# Fitting a nanobody to a helical patch of leucines and charges

How do you grip a surface where oily leucines lie among glutamates and arginines? Burying the leucines can favor binding, but covering their charged neighbors strips away water that something must replace. That is the problem posed by a mostly helical site on an ABM domain-containing protein from Pseudomonas furukawaii.

The target sequence: MARFRVRAEYLEELLLLLAELAERSRQEPGCLEYGYYQSVDDPLAFSSFESWRTPADEVAHWQATHVRQALVRVAPMLHAAPEIVRAARIA

The starting nanobody: QVQLQESGGGLVQPGGSLRLSCAASGSLSDSTSMGWYRQAPGKQRELVAAITSGGRTNYADSVKGRFTISRDNAKNTVYLQMNSLKPEDTAVYYCTASDLDAGQSYWGQGTQVTVSS

Predicted starting complex, target first:
């Protein structure tokens, strides 16, 4: 899971990039779920929700070309580096 | 080098319809989303509709139920069918493409849509 906040001038560019990144990421081996969510209280605040079959599949995701290219483009659009939380399902 | 060319804009009466087209020249990857933004004088550019390479669509709330985005991947062309047009839809409409694998985003020159009695 990632949490991040976009600079206002990049909002529309980020939305398009996130939509395509999610579509591409769902095609990766071991991707169970992948989505981006915009806060209802702050339109510049976002979260991801991702679920991977194995930890190795998640590691492969972060090494993929589409992810590396996306991170390069996204970095200047954000106020700060994303907050990353990794968790296992318990229910 | 990728260039986007919009067509189909014009003057229309309220309640009328227009169909915008945007063709990409050049090479786009299979991970390219396409969309339409609009900008009225003195306002910020806003997203109207977007469509991913997989065909998932997103619409601004103000156009839901009236506008339909579609694409022909074989022609690298995106379409915007605009029905039930209102004066507040008056703006320059810009085609965009975002190529994820290339790390590049492209914009057309814009086409004017005017909804007036």
């Amino acid at each position: 899971m990632a949490r991040f906040r976009v600079r206002a001038e990049y909002l529309e560019e980020l939305l398009l990039l996130l939509a395509e990144l999610a579509e591409r990421s769902r095609q990766e081996p071991g991707c169970l779920e992948y989505g981006y969510y915009q806060s209802v209280d702050d339109p510049l605040a976002f979260s991801s929700f991702e679920s991977w079959r194995t930890p190795a599949d998640e590691v492969a995701h972060w090494q993929a070309t589409h992810v590396r290219q996306a991170l390069v483009r996204v970095a200047p659009m954000l106020h700060a580096a994303p907050e990353i939380v990794r968790a296992a399902r318990i229910a | 080098q990728v260039q986007l060319q919009e067509s189909g804009g014009g003057l229309v009466q309220p309640g009328g319809s227009l169909r915008l087209s945007c063709a990409a020249s050049g090479s786009l990857s299979d991970s390219t989303s396409m969309g339409w933004y609009r900008q009225a004088p003195g306002k910020q550019r806003e997203l109207v509709a977007a469509i991913t390479s997989g065909g998932r669509t997103n619409y601004a709330d103000s156009v839901k139920g009236r506008f339909t985005i579609s694409r022909d991947n074989a022609k690298n062309t995106v379409y915007l069918q605009m029905n039930s047009l209102k004066p507040e839809d008056t703006a320059v409409y810009y085609c965009t493409a975002s190529d994820l694998d290339a790390g590049q985003s492209y914009w057309g020159q814009g086409t004017q849509v005017t909804v007036s009695s």

Every structure and binding effect here comes from calculation, with no experiment behind it. Residues are numbered sequentially along each chain, without an antibody numbering scheme. Swaps are always in the nanobody, and each design is compared with the baseline, the best design up to that point.

## Asp99Gly

Asp99, in CDR3, only grazes the target's Arg73. Can it lose its side chain? The design comes out behind in the prediction, with no reliable placement on the target. Contacts explain little here, though glycine may loosen the loop.

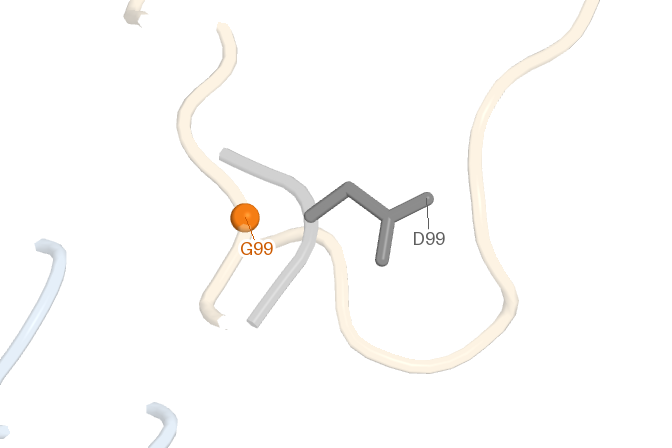
Asp99Gly, with no target residue near enough to draw; close-ups show old side chains gray, new ones orange and target residues blue. Only one of the repeated predictions is pictured each time, with dashes for its possible hydrogen bonds; the description keeps to bonds found in a majority of the models.

## Ser98Tyr

Ser98, also in CDR3, hydrogen-bonds to the target's Arg73. What if an aromatic ring takes its place? The swap is predicted to strengthen binding greatly. Tyr98 lies against the target's Glu13, Leu16 and Leu17, probably shielding the leucines from water. The nanobody's Arg45 also gains a salt bridge to target Glu12. This becomes the baseline.

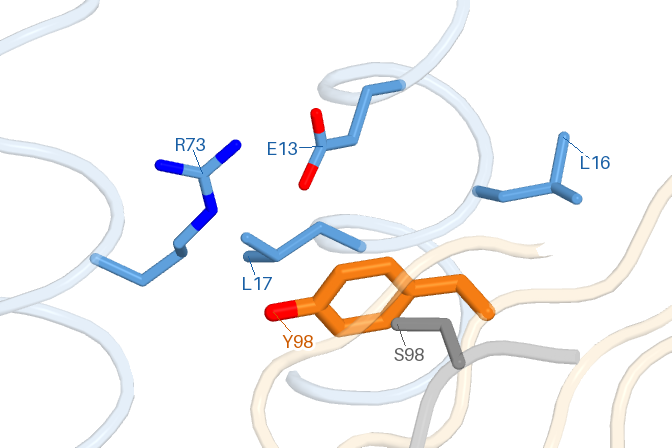
Ser98Tyr with target Glu13, Leu16, Leu17 and Arg73.

## Tyr98Asn

Tyr98 covers the target's Glu13, Leu16 and Leu17. Would a smaller, polar amide serve? It comes out far behind in the prediction. Asn98 hydrogen-bonds to target Arg73, as serine did, suggesting that covering the leucines is worth more than that bond.

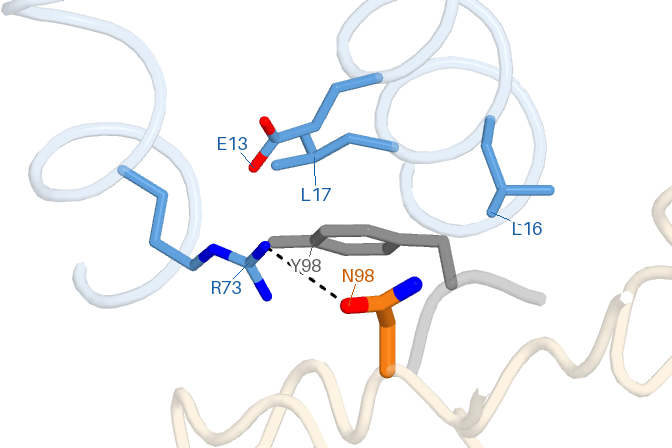
Tyr98Asn with target Glu13, Leu16, Leu17 and Arg73.

## Ser33Leu

Ser33, in CDR1, nestles against the target's Leu16 and Glu20 and hydrogen-bonds with both. How does a leucine fare here? Predicted binding weakens sharply, and the complex cannot be modelled with confidence. There may be too little room.

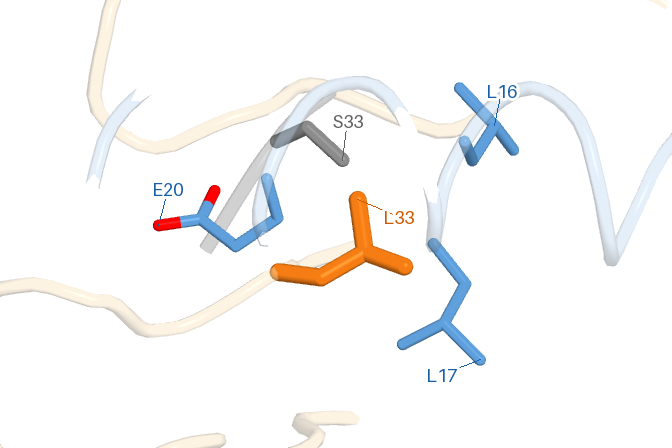
Ser33Leu with target Leu16, Leu17 and Glu20.

## Ser33Met

Could flexible methionine take over Ser33's place against target Leu16 and Glu20? This design also falls far behind in the prediction and has no dependable pose. Flexibility apparently does not make up for bulk.

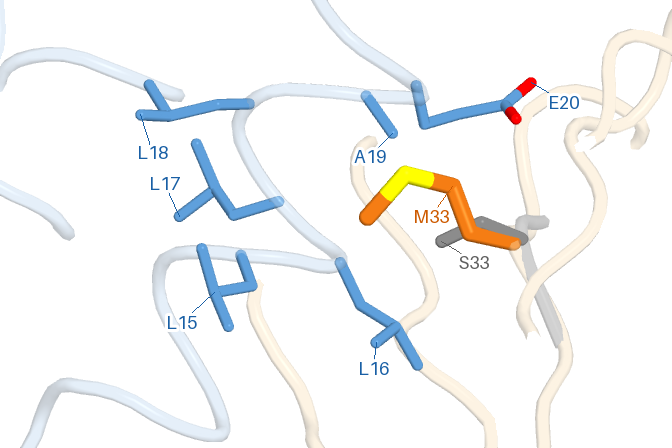
Ser33Met, laid onto the baseline pose, with target Leu15 through Glu20.

## Ser31Arg + Gly35Glu

In CDR1, Ser31 rests on the target's Glu20, while Gly35 just brushes its Leu16. What do two charged side chains do here? Together they are predicted to weaken binding greatly, leaving the placement uncertain. Glutamate beside a leucine could be costly, but neither swap can be singled out.

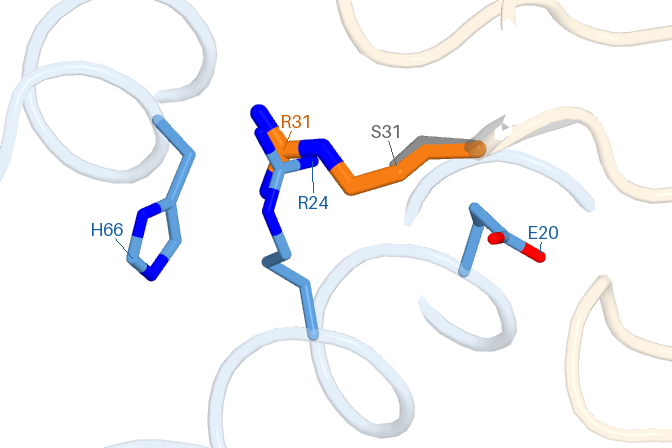
Ser31Arg, laid onto the baseline pose, with target Glu20, Arg24 and His66.

## Asp101Arg

Asp101, in CDR3, makes faint contact with the target's Gln69. What follows from reversing its charge? The design comes out behind in the prediction. The nanobody docks differently, and Arg101 finds no lasting partner. Repulsion from the target's arginines is one possible cause.

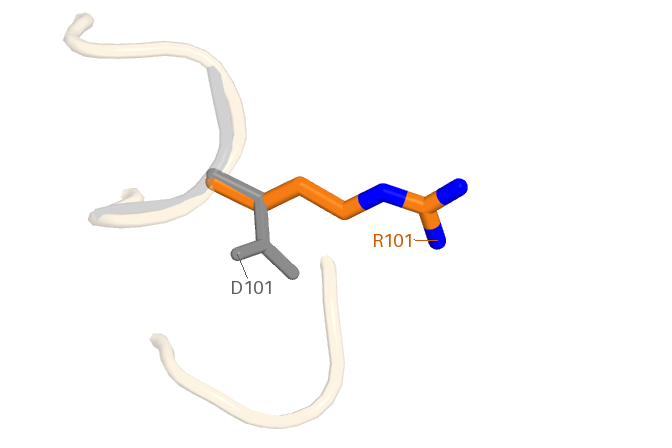
Asp101Arg, with the old binder laid onto the new pose and no target residue near enough to draw.

## Ser105Lys

Ser105, in CDR3, sits against the target's Glu13. What does a positive charge bring? The swap is predicted to weaken binding greatly. Lys105 forms a salt bridge with Glu13 but also approaches the target's Arg73. The pose shifts and CDR1 loses hydrogen bonds, which probably outweighs the new pairing.

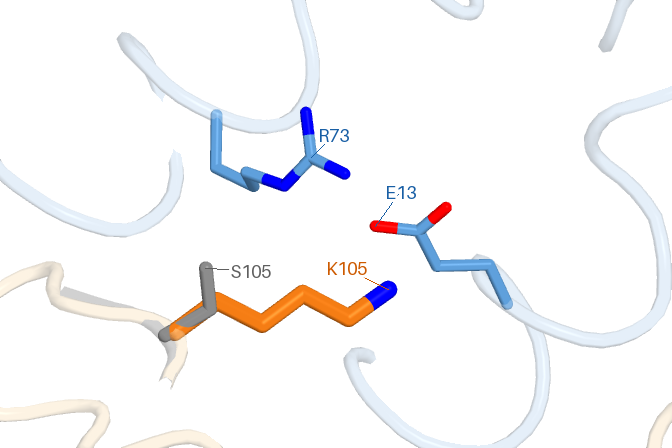
Ser105Lys with target Glu13 and Arg73, the old binder laid onto the new pose.

## Ala50Tyr

Ala50, in CDR2, hardly reaches the target's Leu16. How does a large ring fare here? It comes out ahead in the prediction. Tyr50 rests on target Leu16 and Ala19, likely covering nonpolar surface that alanine left open. The swap joins Tyr98 in the baseline.

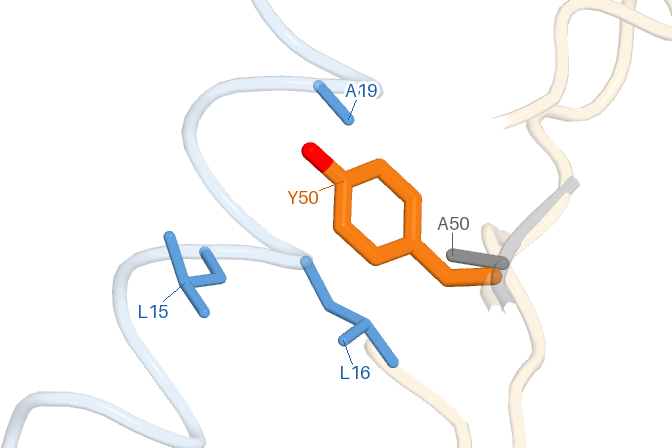
Ala50Tyr with target Leu15, Leu16 and Ala19.

## Ser33Ala + Asp101Ser

Ser33 hydrogen-bonds to the backbone of target Leu16, and Asp101 now forms a salt bridge with target Arg24. What if both are trimmed? Predicted binding weakens greatly. In a different pose, Ala33 meets target Glu12 and Leu16, while Ser101 holds on to nothing consistently. The lost polar links may have helped position the nanobody, but this design cannot separate their roles.

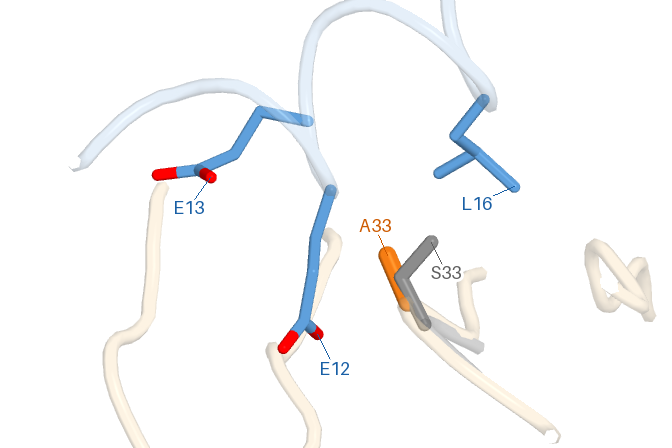
Ser33Ala with target Glu12, Glu13 and Leu16, the old binder laid onto the new pose.

## Ser33Glu + Arg56Tyr

Ser33 sits on target Leu16. Arg56, in CDR2, pairs with target Glu23 while lying against the like-charged Arg26. How do glutamate and tyrosine compare? The design lands far behind in the prediction, with no trustworthy pose. Crowding at 33 would fit the earlier results, though the lost salt bridge could also matter.

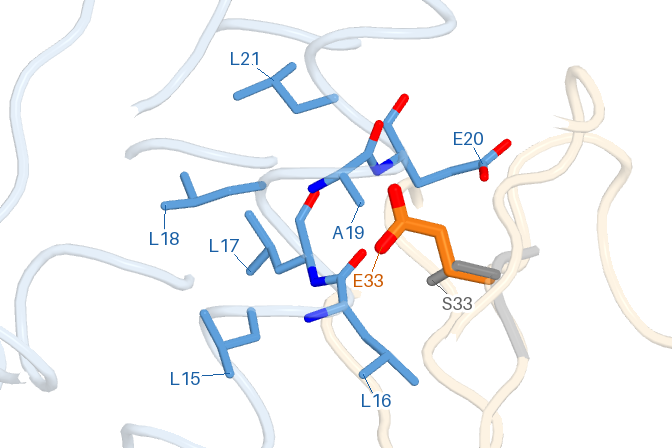
Ser33Glu, laid onto the baseline pose, with target Leu15 through Leu21.

## Asn58Arg + Gly103Ser

Asn58, in CDR2, has no regular partner, and Gly103, in CDR3, skims the target's Arg73. What happens when both grow? The pair is predicted to strengthen binding. Arg58 hydrogen-bonds to Gln38 on a target strand, and Ser103 leans on Arg73. Either may help by extending the interface, and both enter the baseline.

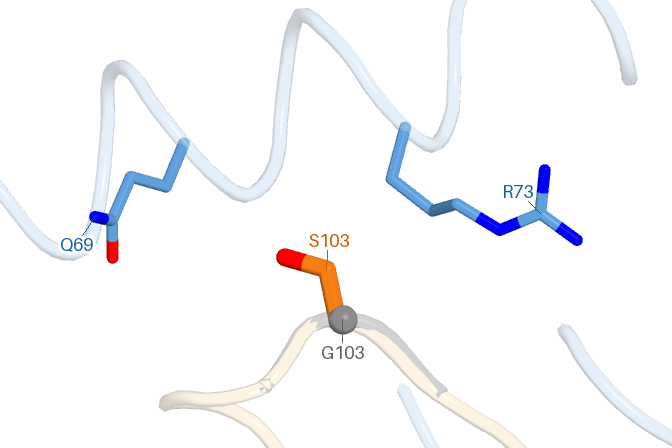
Gly103Ser with target Gln69 and Arg73.

## Leu100Gly

Leu100, in CDR3, lies against the target's Glu20 and Leu21. Is its side chain dispensable? Without it, the design comes out far behind in the prediction and cannot be placed reliably. Glycine probably both removes a nonpolar anchor and slackens the loop.

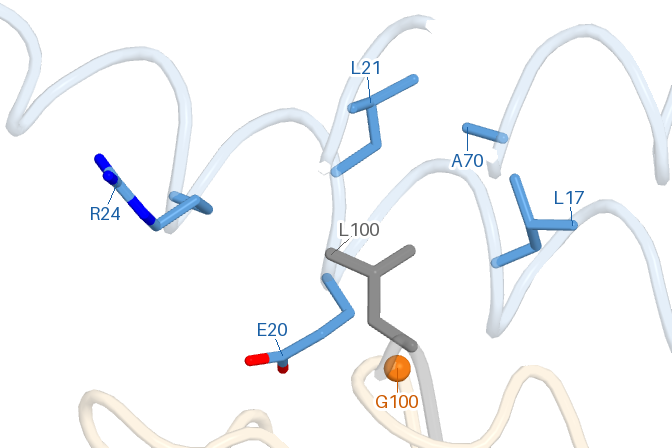
Leu100Gly with target Leu17, Glu20, Leu21, Arg24 and Ala70.

## Ser33Ala

Ser33 hydrogen-bonds to the backbone of target Leu16 and, through its own backbone, to Glu20. What does removing only its hydroxyl do? Predicted binding is about unchanged, and the baseline keeps serine. Ala33 still touches Leu16 without those bonds, so small size seems to matter more than the hydroxyl.

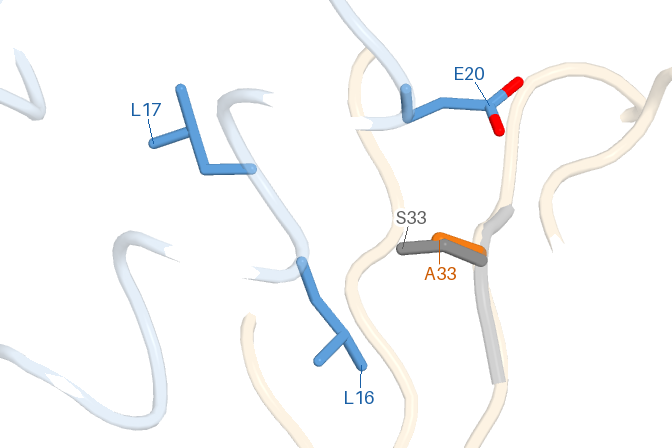
Ser33Ala with target Leu16, Leu17 and Glu20.

## Asp101Ser

What about giving up only Asp101's salt bridge to target Arg24? The design comes out roughly level in the prediction, and aspartate stays. Ser101 merely grazes target Gln69, so the bridge seems expendable. Ser33Ala and Asp101Ser are thus each tolerated, although together they fared badly on an earlier baseline. Their effects may compound, or the newer baseline may be more forgiving.

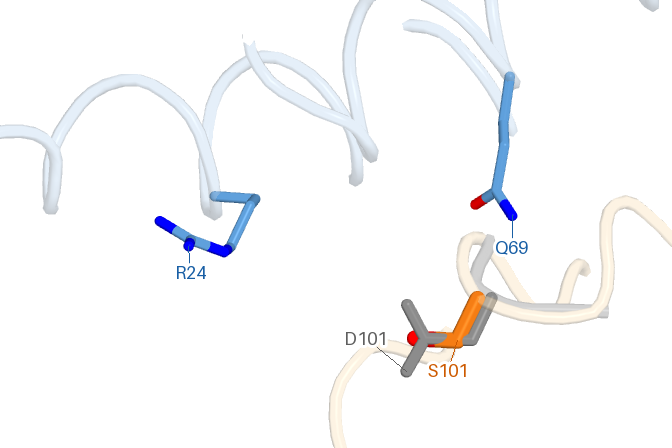
Asp101Ser with target Arg24 and Gln69.

## Ser31Asp + Leu100Arg

Ser31 touches target Glu20 and hydrogen-bonds to Arg24, while Leu100 contacts target Glu20 and Leu21. Can charges do these jobs? The swaps are predicted to weaken binding greatly. The nanobody adopts another pose, with Asp31 disengaged and Arg100 meeting target Tyr10 and Glu13. Losing the leucine is a plausible cause, but Asp31 may contribute.

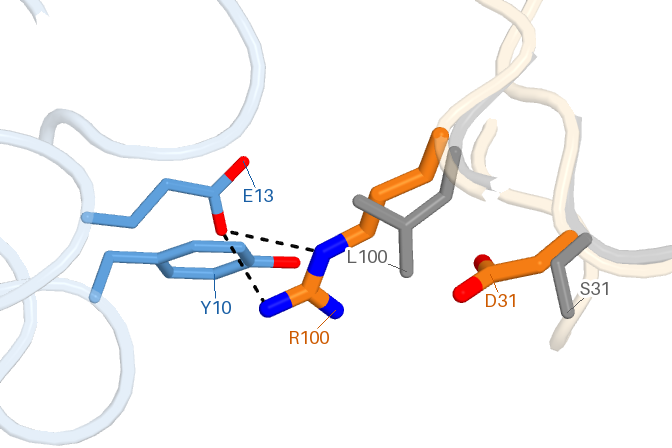
Ser31Asp + Leu100Arg with target Tyr10 and Glu13, the old binder laid onto the new pose.

## Gly54Ala

The backbone of Gly54, in CDR2, hydrogen-bonds to the target's Glu23. Does a methyl group matter? Predicted binding stays about the same, so glycine remains. Ala54 rests against Glu23 instead, apparently an even trade.

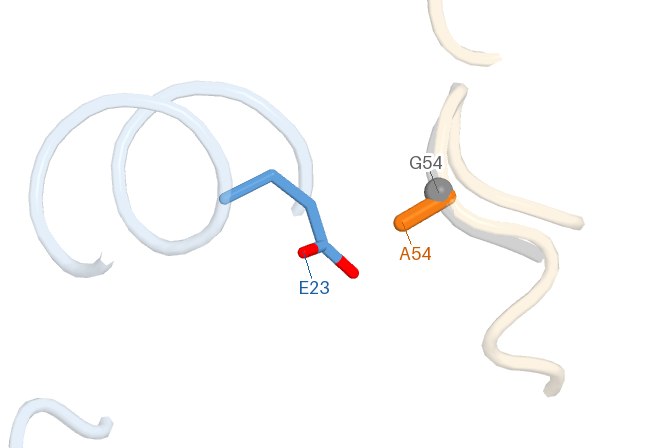
Gly54Ala with target Glu23.

## Ser103Asp

Ser103 leans on the target's Arg73. How does a negative charge fare there? The design comes out behind in the prediction, although Asp103 gains a salt bridge and a backbone hydrogen bond to Arg73. The nanobody's Thr32 loses its bond to target Glu20, and Tyr98 its contact with Glu13. Those losses, or the cost of dehydrating aspartate, may outweigh the gain.

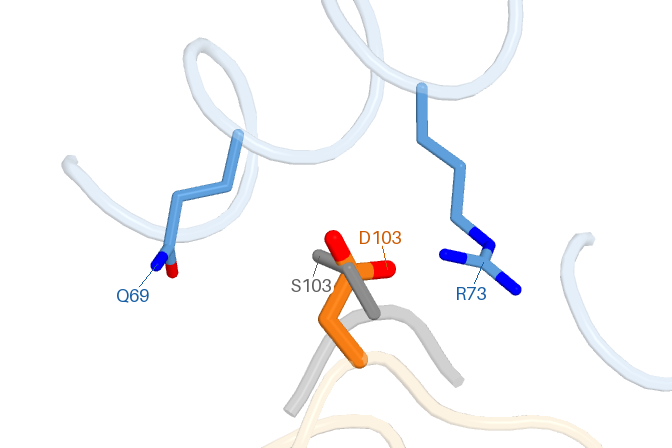
Ser103Asp with target Gln69 and Arg73.

## What this target wants

The best design carries Ala50Tyr + Asn58Arg + Ser98Tyr + Gly103Ser. It comes out far ahead of the start in the prediction, with a confidently modelled interface.

Its sequence: QVQLQESGGGLVQPGGSLRLSCAASGSLSDSTSMGWYRQAPGKQRELVAYITSGGRTRYADSVKGRFTISRDNAKNTVYLQMNSLKPEDTAVYYCTAYDLDASQSYWGQGTQVTVSS

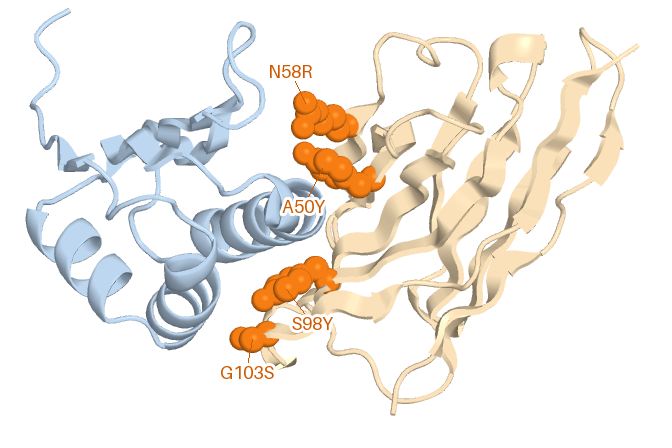
The final complex, with the target pale blue, the nanobody pale orange and the changed side chains as orange spheres.

The predictions favor covering the target's nonpolar surface: tyrosine at nanobody position 98 over Leu16 and Leu17, tyrosine at 50 over Leu16 and Ala19, and leucine at 100 against Leu21. Position 33, close against the helix, is best kept as small as serine or alanine.

Polar contacts surround this center. The nanobody's Thr32 and Ser53 bond to target Glu20, Thr52 and Arg56 to Glu23, and framework Arg45 to Glu12, though none is tested alone. Arg58 and Ser103 are favored as a pair, while 54 tolerates alanine and 101 serine.

The predictions disfavor bulk at 33, a small polar residue at 98, glycine at 99 or 100, positive charge at 101 or 105, and aspartate at 103. On this mixed surface, a new salt bridge is no assurance of stronger predicted binding, and the clearest gains come from rings that cover the leucines.